# Designing a minibinder for a Ralstonia DUF7673 domain-containing protein

Target sequence: MEHLSAFHEGDTDAQRAAEIRAQDENDGLDSLKRLFDLANGSSGQCRHVARFLLGLYNGTRFPFDLTDFRCVDASIFEDMMRVLRMDSRPRAEVHTYFPRGGERFEQLAQDWNLYKTEWEPAGSGFTRRRSAYRLDIEAGVRGETLVWKWSVSRWGGDSKKVASGAAWSAESAKYEIDAWFERGGETPYED

Starting binder sequence: MNFKKYKDPEDLSKKEKQEILIRFVRAQESPKKEEEFIKSLGLKDVEELQKYIVRVIKELKKR

In silico complex, binder last:
């Protein structure tokens, strides 16, 4: 007779955790596939879903704004929550569940123009891309004083600024741009 | 020594003014780079650098 039964009674909490993770994975996989199909669509909600999936794929390269949850239908939101639950203790990266997943997620980022870059010098200032926006900081003057003028424009070649301001240093200008985004400056409507 | 003559911004070409602004932006990467840039222009301190840059920007925007 084996003595394994006595040791296994001590592992009941670990068994319950494993069962919960397995259920979360099953529910999440169906939701993940639905969200990926949706992200390849063309409606305004599709962009928010693409940003969500890319955030899970690589949050450093593709930061995700939590207020985007306000911009999707309730059923899409529930699918997002199931995926988050699954990915909270992942067995695999989200892209590995798809054939050629890495290539397809990178294509998704290109299709939605969502590559993030760091601040880079550009002429008399700095430039950066964040999500659907181009961010610019430029040295300028106010009277006899150096200032740093900043602007936020939609990415894609249009010249319309959606926000602007000025600061006493380039670092303060970067902070003011971040504050504009924190106040919900990014529009929930994307077409 | 990195001795370089500087000119009043009114006497600089458009390309020279643009180059100075590019170098100024690069100098913002650290206090050490800013100090090296100040010295390369023959200036005393940050206050003189900022006044010089203000003049450069104003000359570039005369149009």
């Amino acid at each position: 007779m084996e003595h394994l039964s006595a040791f296994h009674e001590g592992d009941t909490d670990a068994q319950r955790a494993a069962e919960i993770r397995a259920q979360d994975e099953n529910d999440g996989l169906d939701s993940l596939k639905r969200l990926f199909d949706l992200a390849n669509g063309s409606s305004g909600q599709c962009r928010h879903v693409a940003r969500f999936l890319l955030g899970l794929y690589n949050g450093t390269r593709f930061p995700f704004d939590l207020t985007d949850f306000r911009c999707v239908d309730a059923s899409i939101f529930e699918d997002m929550m199931r995926v988050l639950r699954m990915d909270s203790r992942p067995r695999a990266e989200v892209h590995t569940y798809f054939p050629r997943g890495g290539e397809r997620f990178e294509q998704l980022a290109q299709d939605w123009n969502l590559y993030k870059t760091e601040w880079e010098p550009a002429g008399s200032g700095f430039t950066r891309r964040r999500s659907a926006y181009r961010l610019d900081i430029e040295a300028g003057v106010r009277g006899e004083t150096l200032v740093w003028k900043w602007s936020v424009s939609r990415w894609g070649g249009d010249s319309k600024k959606v926000a602007s301001g000025a600061a006493w240093s380039a670092e303060s200008a970067k902070y003011e741009i971040d504050a504009w985004f924190e106040r919900g400056g990014e529009t929930p409507y994307e077409d | 020594m990195n001795f370089k003559k500087y000119k009043d911004p009114e006497d600089l070409s458009k390309k020279e003014k643009q180059e100075i602004l590019i170098r100024f932006v690069r100098a913002q990467e650290s206090p050490k780079k800013e100090e090296e840039f100040i010295k390369s222009l023959g200036l005393k301190d940050v206050e003189e650098l900022q006044k010089y840059i203000v003049r450069v920007i104003k000359e570039l925007k005369k149009r």

All structures and outcomes here are computed predictions, and none has been checked by experiment.

## The two contacting helices

What does L21->K + I22->M + V25->A + R26->Q do to the binder's first helix? It is predicted to diminish binding. K21 gains a salt bridge to target E138, while M22 and Q26 keep the old contacts. However, A25 is too short to reach target P121 and F126 as valine did, and losing that hydrophobic contact may outweigh the new bridge.

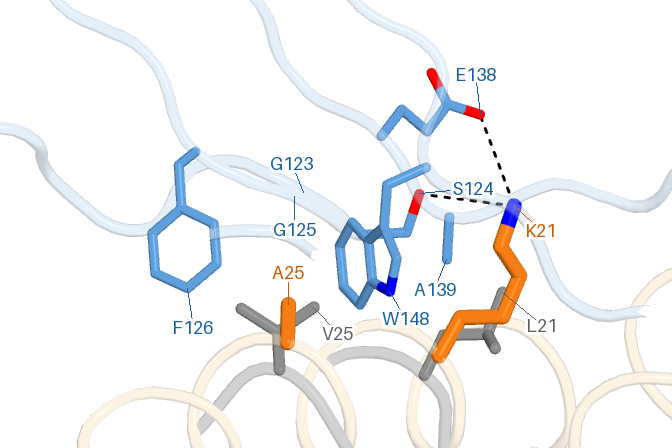
V25->A and L21->K near target S124, G125, F126 and E138, with old side chains in gray, new ones in orange and target residues in blue. Throughout, dashed lines are the polar contacts of just the one model drawn; the text goes by what most predictions agree on, which may be fewer bonds.

How does the starting binder respond to F24->M + V54->F? Predicted affinity falls sharply, and no reliable binding arrangement emerges. In the first helix, F24 lay against target L146 and W148; in the third, V54 nestled among target V141, E144, T145 and L146. Removing a ring from one site and crowding the other could both spoil the fit.

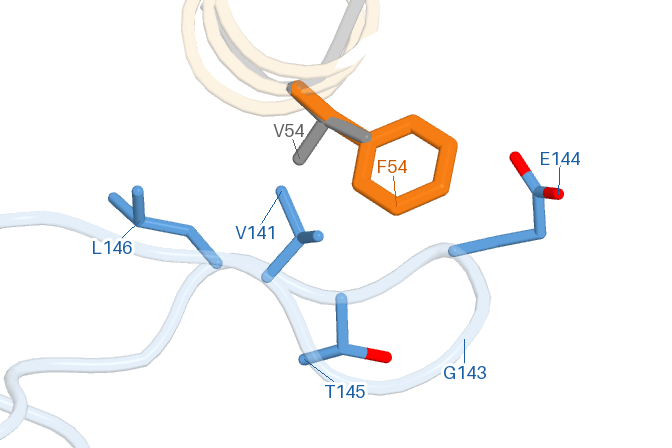
V54->F beside target V141, E144, T145 and L146, with the variant laid onto the earlier pose.

What about I53->L + I57->K in the third helix? The design is predicted to bind far worse and cannot be placed with confidence. I53 only grazed target L146, but I57 covered target A139, G140 and V141, a nonpolar patch that probably suits a charged lysine poorly.

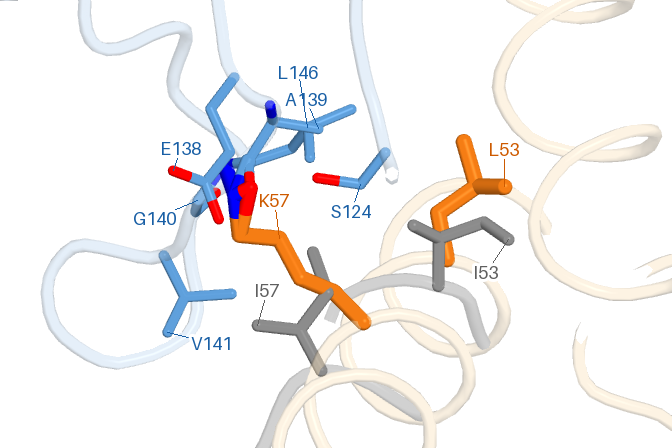
I57->K and I53->L near target A139, G140, V141 and L146.

## Outside the contact surface

What happens with E34->M + V46->E, in the second and third helices? The pair is predicted to boost binding and is carried forward into the best design so far. Neither position holds a lasting contact with the target before or after, so any benefit is presumably indirect, perhaps through the binder's own fold.

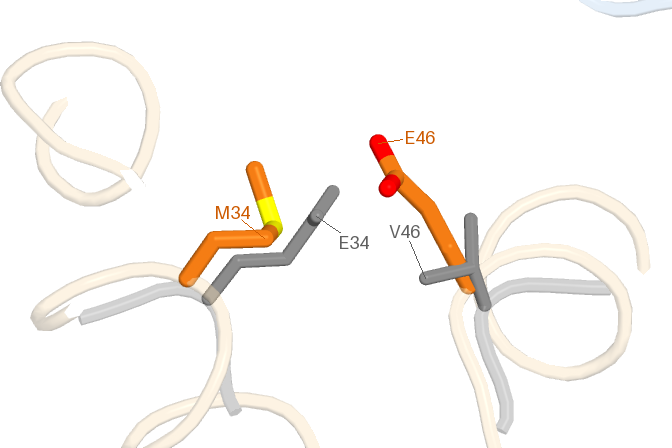
E34->M and V46->E, with no target residue close enough to be drawn.

## Around the target's P121 and hydrophobic strands

How does I22->S + R26->Y compare with the best design so far? Predicted affinity is about the same, and the pair is not kept. The smaller S22 only brushes target G123, Y26 takes over arginine's contact with target P121, and binder V25 loses a contact with target W148. A large side chain at 22 seems dispensable.

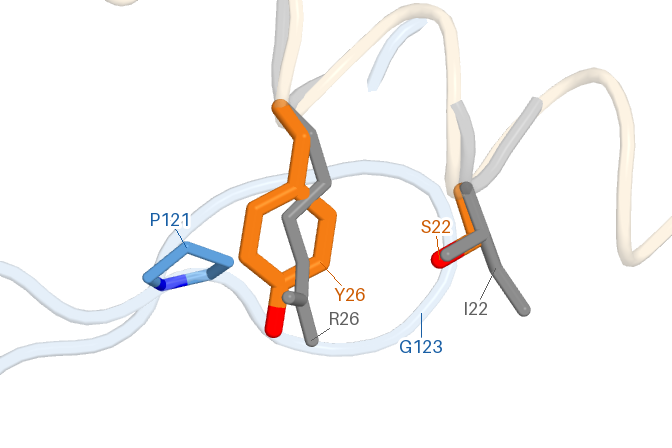
R26->Y and I22->S beside target P121 and G123.

And R26->Y + I57->V? This design is predicted to bind worse. V57 still meets target A139, G140 and V141 and adds L146, but the binder shifts. Despite new contacts elsewhere, Y26 and V25 both leave target P121, and V25 also leaves S124. Since Y26 was tolerated alongside S22, the shorter residue at 57 is the likelier cause.

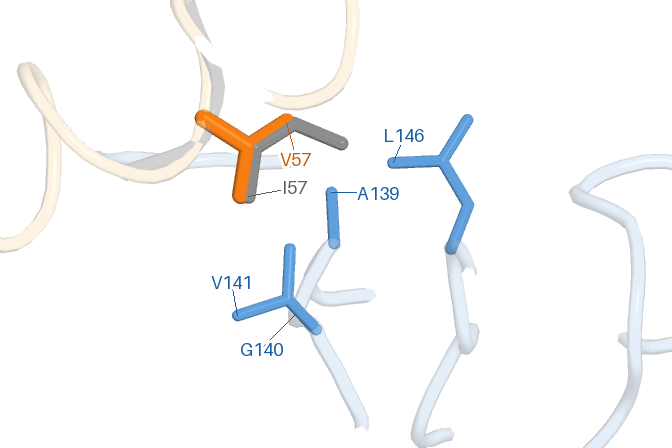
I57->V against target A139, G140, V141 and L146, with the old binder laid onto the new pose.

What comes of F24->M + K58->R? Predicted affinity drops steeply. In the third helix, R58 preserves lysine's salt bridge to target E144 and hydrogen bond to the G143 backbone. M24 keeps target L146 but loses W148, and the binder moves, drawing V25 off target P121 and S124. The missing aromatic contact is a plausible explanation.

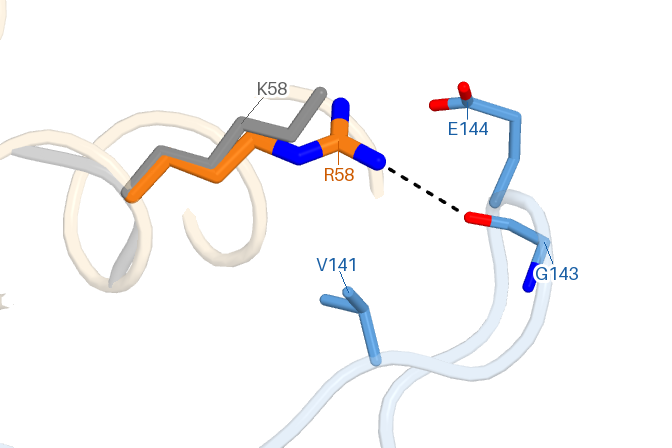
K58->R near target V141, G143 and E144, with the old binder laid onto the new pose.

How does L21->H + F24->L + Q28->V + I57->Y fare? It is predicted to diminish binding greatly, leaving no trustworthy model of the complex. L21 touched target S124, F24 and Q28 both met target W148, and I57 covered target A139 to V141. Shrinking two residues beside the tryptophan while adding a bulky tyrosine may undermine both helices' fit.

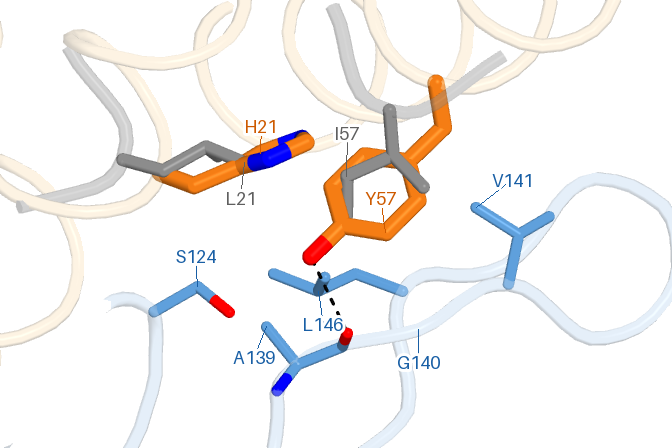
I57->Y and L21->H near target S124, A139, G140 and V141.

What follows from V25->A + Q28->W + E29->N + V54->K? The binder is predicted to bind much worse, and its position becomes uncertain. V25 and Q28 shared target F126 and W148, while E29 skimmed P121. Alanine offers less surface, tryptophan needs more room, and lysine brings a charge to V54's place between target V141 and L146. Any of these could contribute.

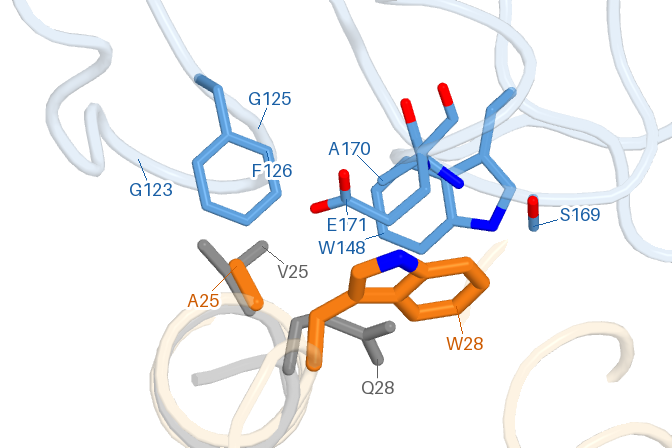
V25->A and Q28->W near target G125, F126 and W148, with the variant laid onto the earlier pose.

What is the effect of F24->H + F37->M + D45->N + K61->R? Predicted affinity falls. H24 retains target W148 but loses L146, suggesting that a smaller, polar ring cannot do all that phenylalanine does. Positions 37 and 45 remain out of contact, and R61, like the lysine before it, puts a positive charge near target K149.

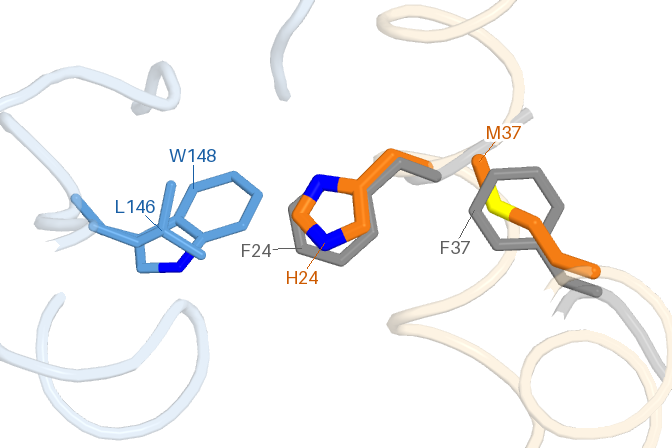
F24->H and F37->M, with target L146 and W148.

Where does V25->I + R26->Q + Q28->E + I57->V lead? It is predicted to diminish binding severely, and the binder settles differently. I25 keeps target F126 and W148 and gains A170, but leaves P121, S124 and G125. Q26 loses P121, and E28 trades the two aromatic rings for faint contacts with target S169 to E171. V57 keeps its partners, though binder K58 loses its hydrogen bond. Even modest changes, combined, seem able to unseat the first helix.

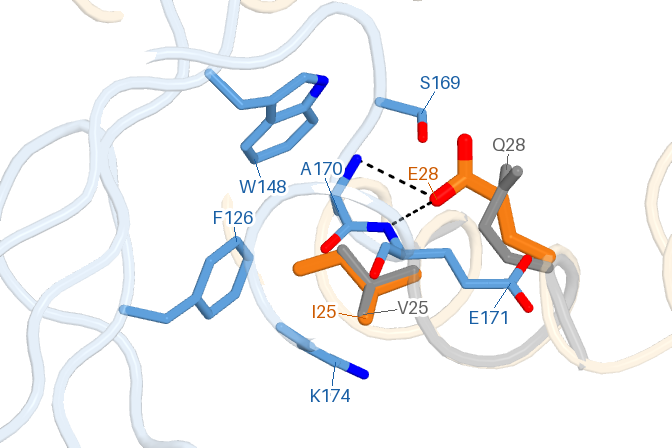
V25->I and Q28->E near target F126, W148, A170 and E171, with the old binder laid onto the new pose.

What does L21->Y + I22->V + Q28->R + I53->V bring? Predicted affinity plunges, and no dependable placement is found. L21 and I22 rested on the target loop at S124 and G123, Q28 against F126 and W148, and I53 lightly on L146. The larger tyrosine or charged arginine may fit badly, but their effects cannot be separated.

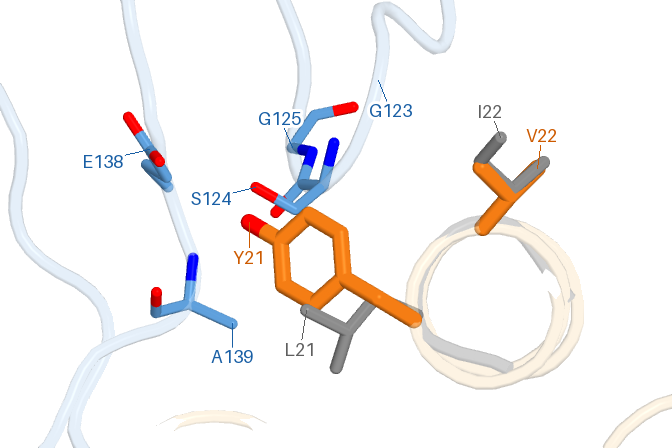
L21->Y and I22->V near target G123, S124 and E138, with the variant laid onto the earlier pose.

## The rim of the interface and beyond

How does Q28->M + K58->N perform? Predicted binding hardly changes, so the best design so far stands. Methionine, close to glutamine in size, keeps target F126 and W148, although binder V25 loses W148. N58 gives up the salt bridge to target E144 and the hydrogen bond to G143. Either those bonds add little, or M28 compensates.

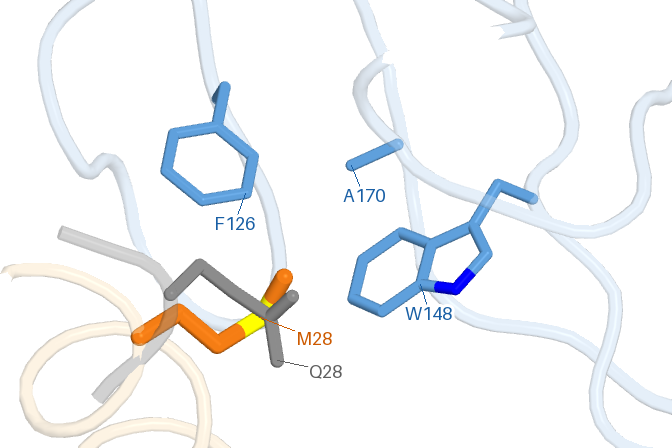
Q28->M beside target F126, W148 and A170.

And Q50->W + K61->G, both in the third helix? The design is predicted to bind far worse. W50 loses glutamine's light touch on target L146, and G61 removes the positive charge near target K149. These small contact changes do not explain so large a drop, though glycine may loosen the end of the helix.

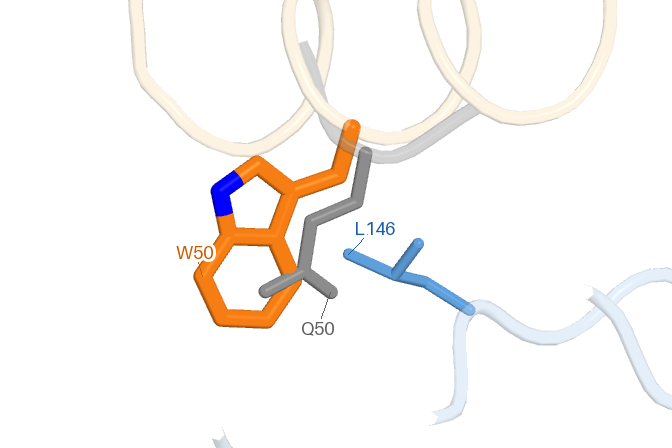
Q50->W near target L146.

What results from R23->S + K39->R + E47->A + K61->Q? Predicted affinity holds steady, and none of these replacements is kept. The first three positions stay clear of the target. Q61 lightly meets target V141 and removes the like charge beside K149, so that repulsion appears to cost little.

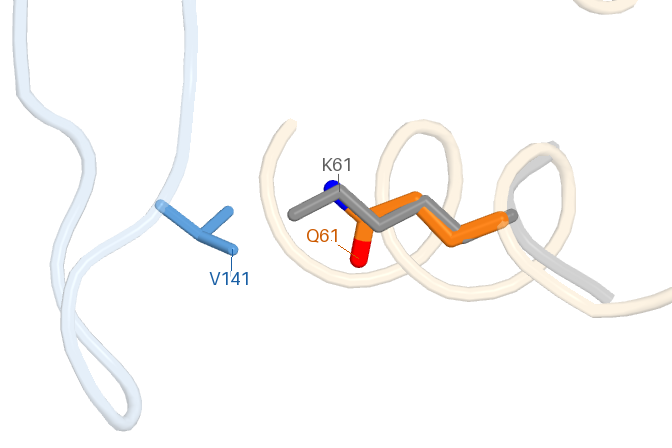
K61->Q beside target V141.

How does I22->S + D45->N turn out? It is predicted to bind better and becomes the best design so far. S22 has only a faint contact with target G123, where isoleucine sat firmly, and N45, in a binder loop, remains away from the target. The contacts do not account for the gain, and each replacement appeared earlier, with other partners, without an improvement.

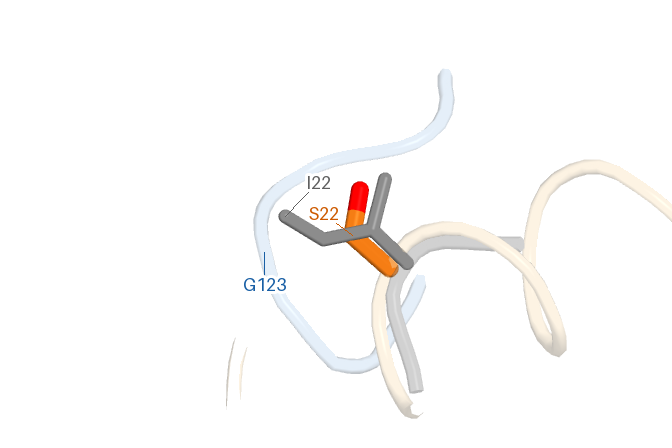
I22->S beside target G123.

What does D11->K + E16->Q + K17->L + F37->M do? Predicted affinity rises, and all are carried forward. These positions, in a loop and the first two helices, make no persistent target contact, yet binder E29 now reaches target F126. A subtle adjustment of the fold may be responsible, or the binder's more positive net charge.

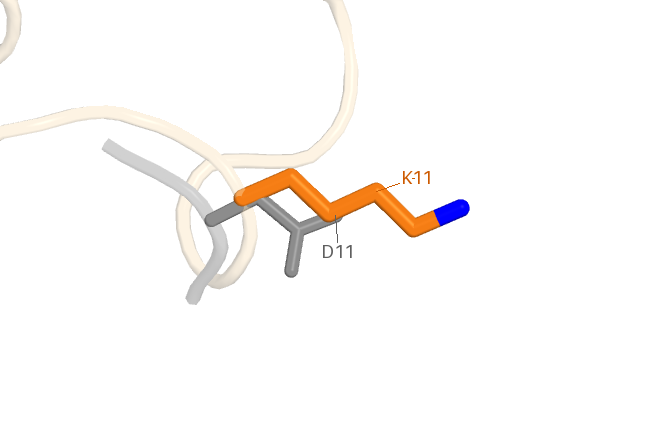
D11->K, with no target residue close enough to be drawn.

What about E29->I + Q50->N? Predicted binding is essentially unchanged, and the pair is not adopted. I29 keeps target F126 but loses P121, while N50 touches target L146 as glutamine did. Making position 29 hydrophobic brings no evident advantage in this combination.

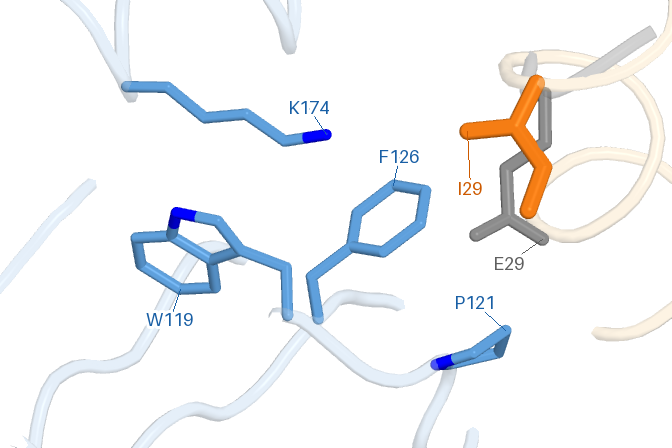
E29->I near target W119, P121, F126 and K174.

## The resulting complex

The best design overall carries D11->K + E16->Q + K17->L + I22->S + E34->M + F37->M + D45->N + V46->E. It is predicted to bind far better than the starting binder, with a confidently modelled interface.

Final binder sequence: MNFKKYKDPEKLSKKQLQEILSRFVRAQESPKKMEEMIKSLGLKNEEELQKYIVRVIKELKKR

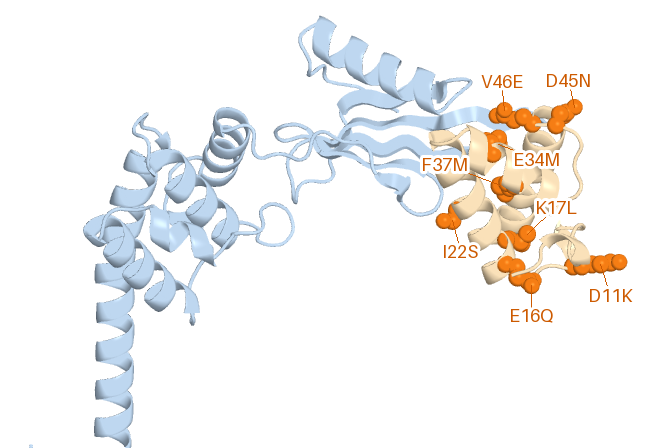
The whole final complex, with the target pale blue, the binder pale orange and side chains that differ from the start as orange spheres.

## What this target wants from a binder

The predictions favor two helices presenting closely fitted hydrophobic side chains. On the first, they favor phenylalanine at 24, spanning target L146 and W148, and valine at 25, against P121, S124, G125, F126 and W148. On the third, they favor valine at 54, among target V141, E144, T145 and L146, and isoleucine at 57, over A139 to V141. Leucine at 21, on target S124, is also worth keeping. Every design altering one of these positions is predicted to bind worse, although always with other replacements present.

At 28, glutamine or methionine suits target F126 and W148. Positions 22, 26, 29, 58 and 61 tolerate some variation, and a salt bridge at the rim does not appear essential.

The predictions argue against charge or extra bulk at 54 and 57, losing the phenyl ring at 24, resizing 25, and pairing tryptophan at 50 with glycine at 61. The predicted gains come from leaving the central contacts intact and changing residues at or beyond the interface's edge.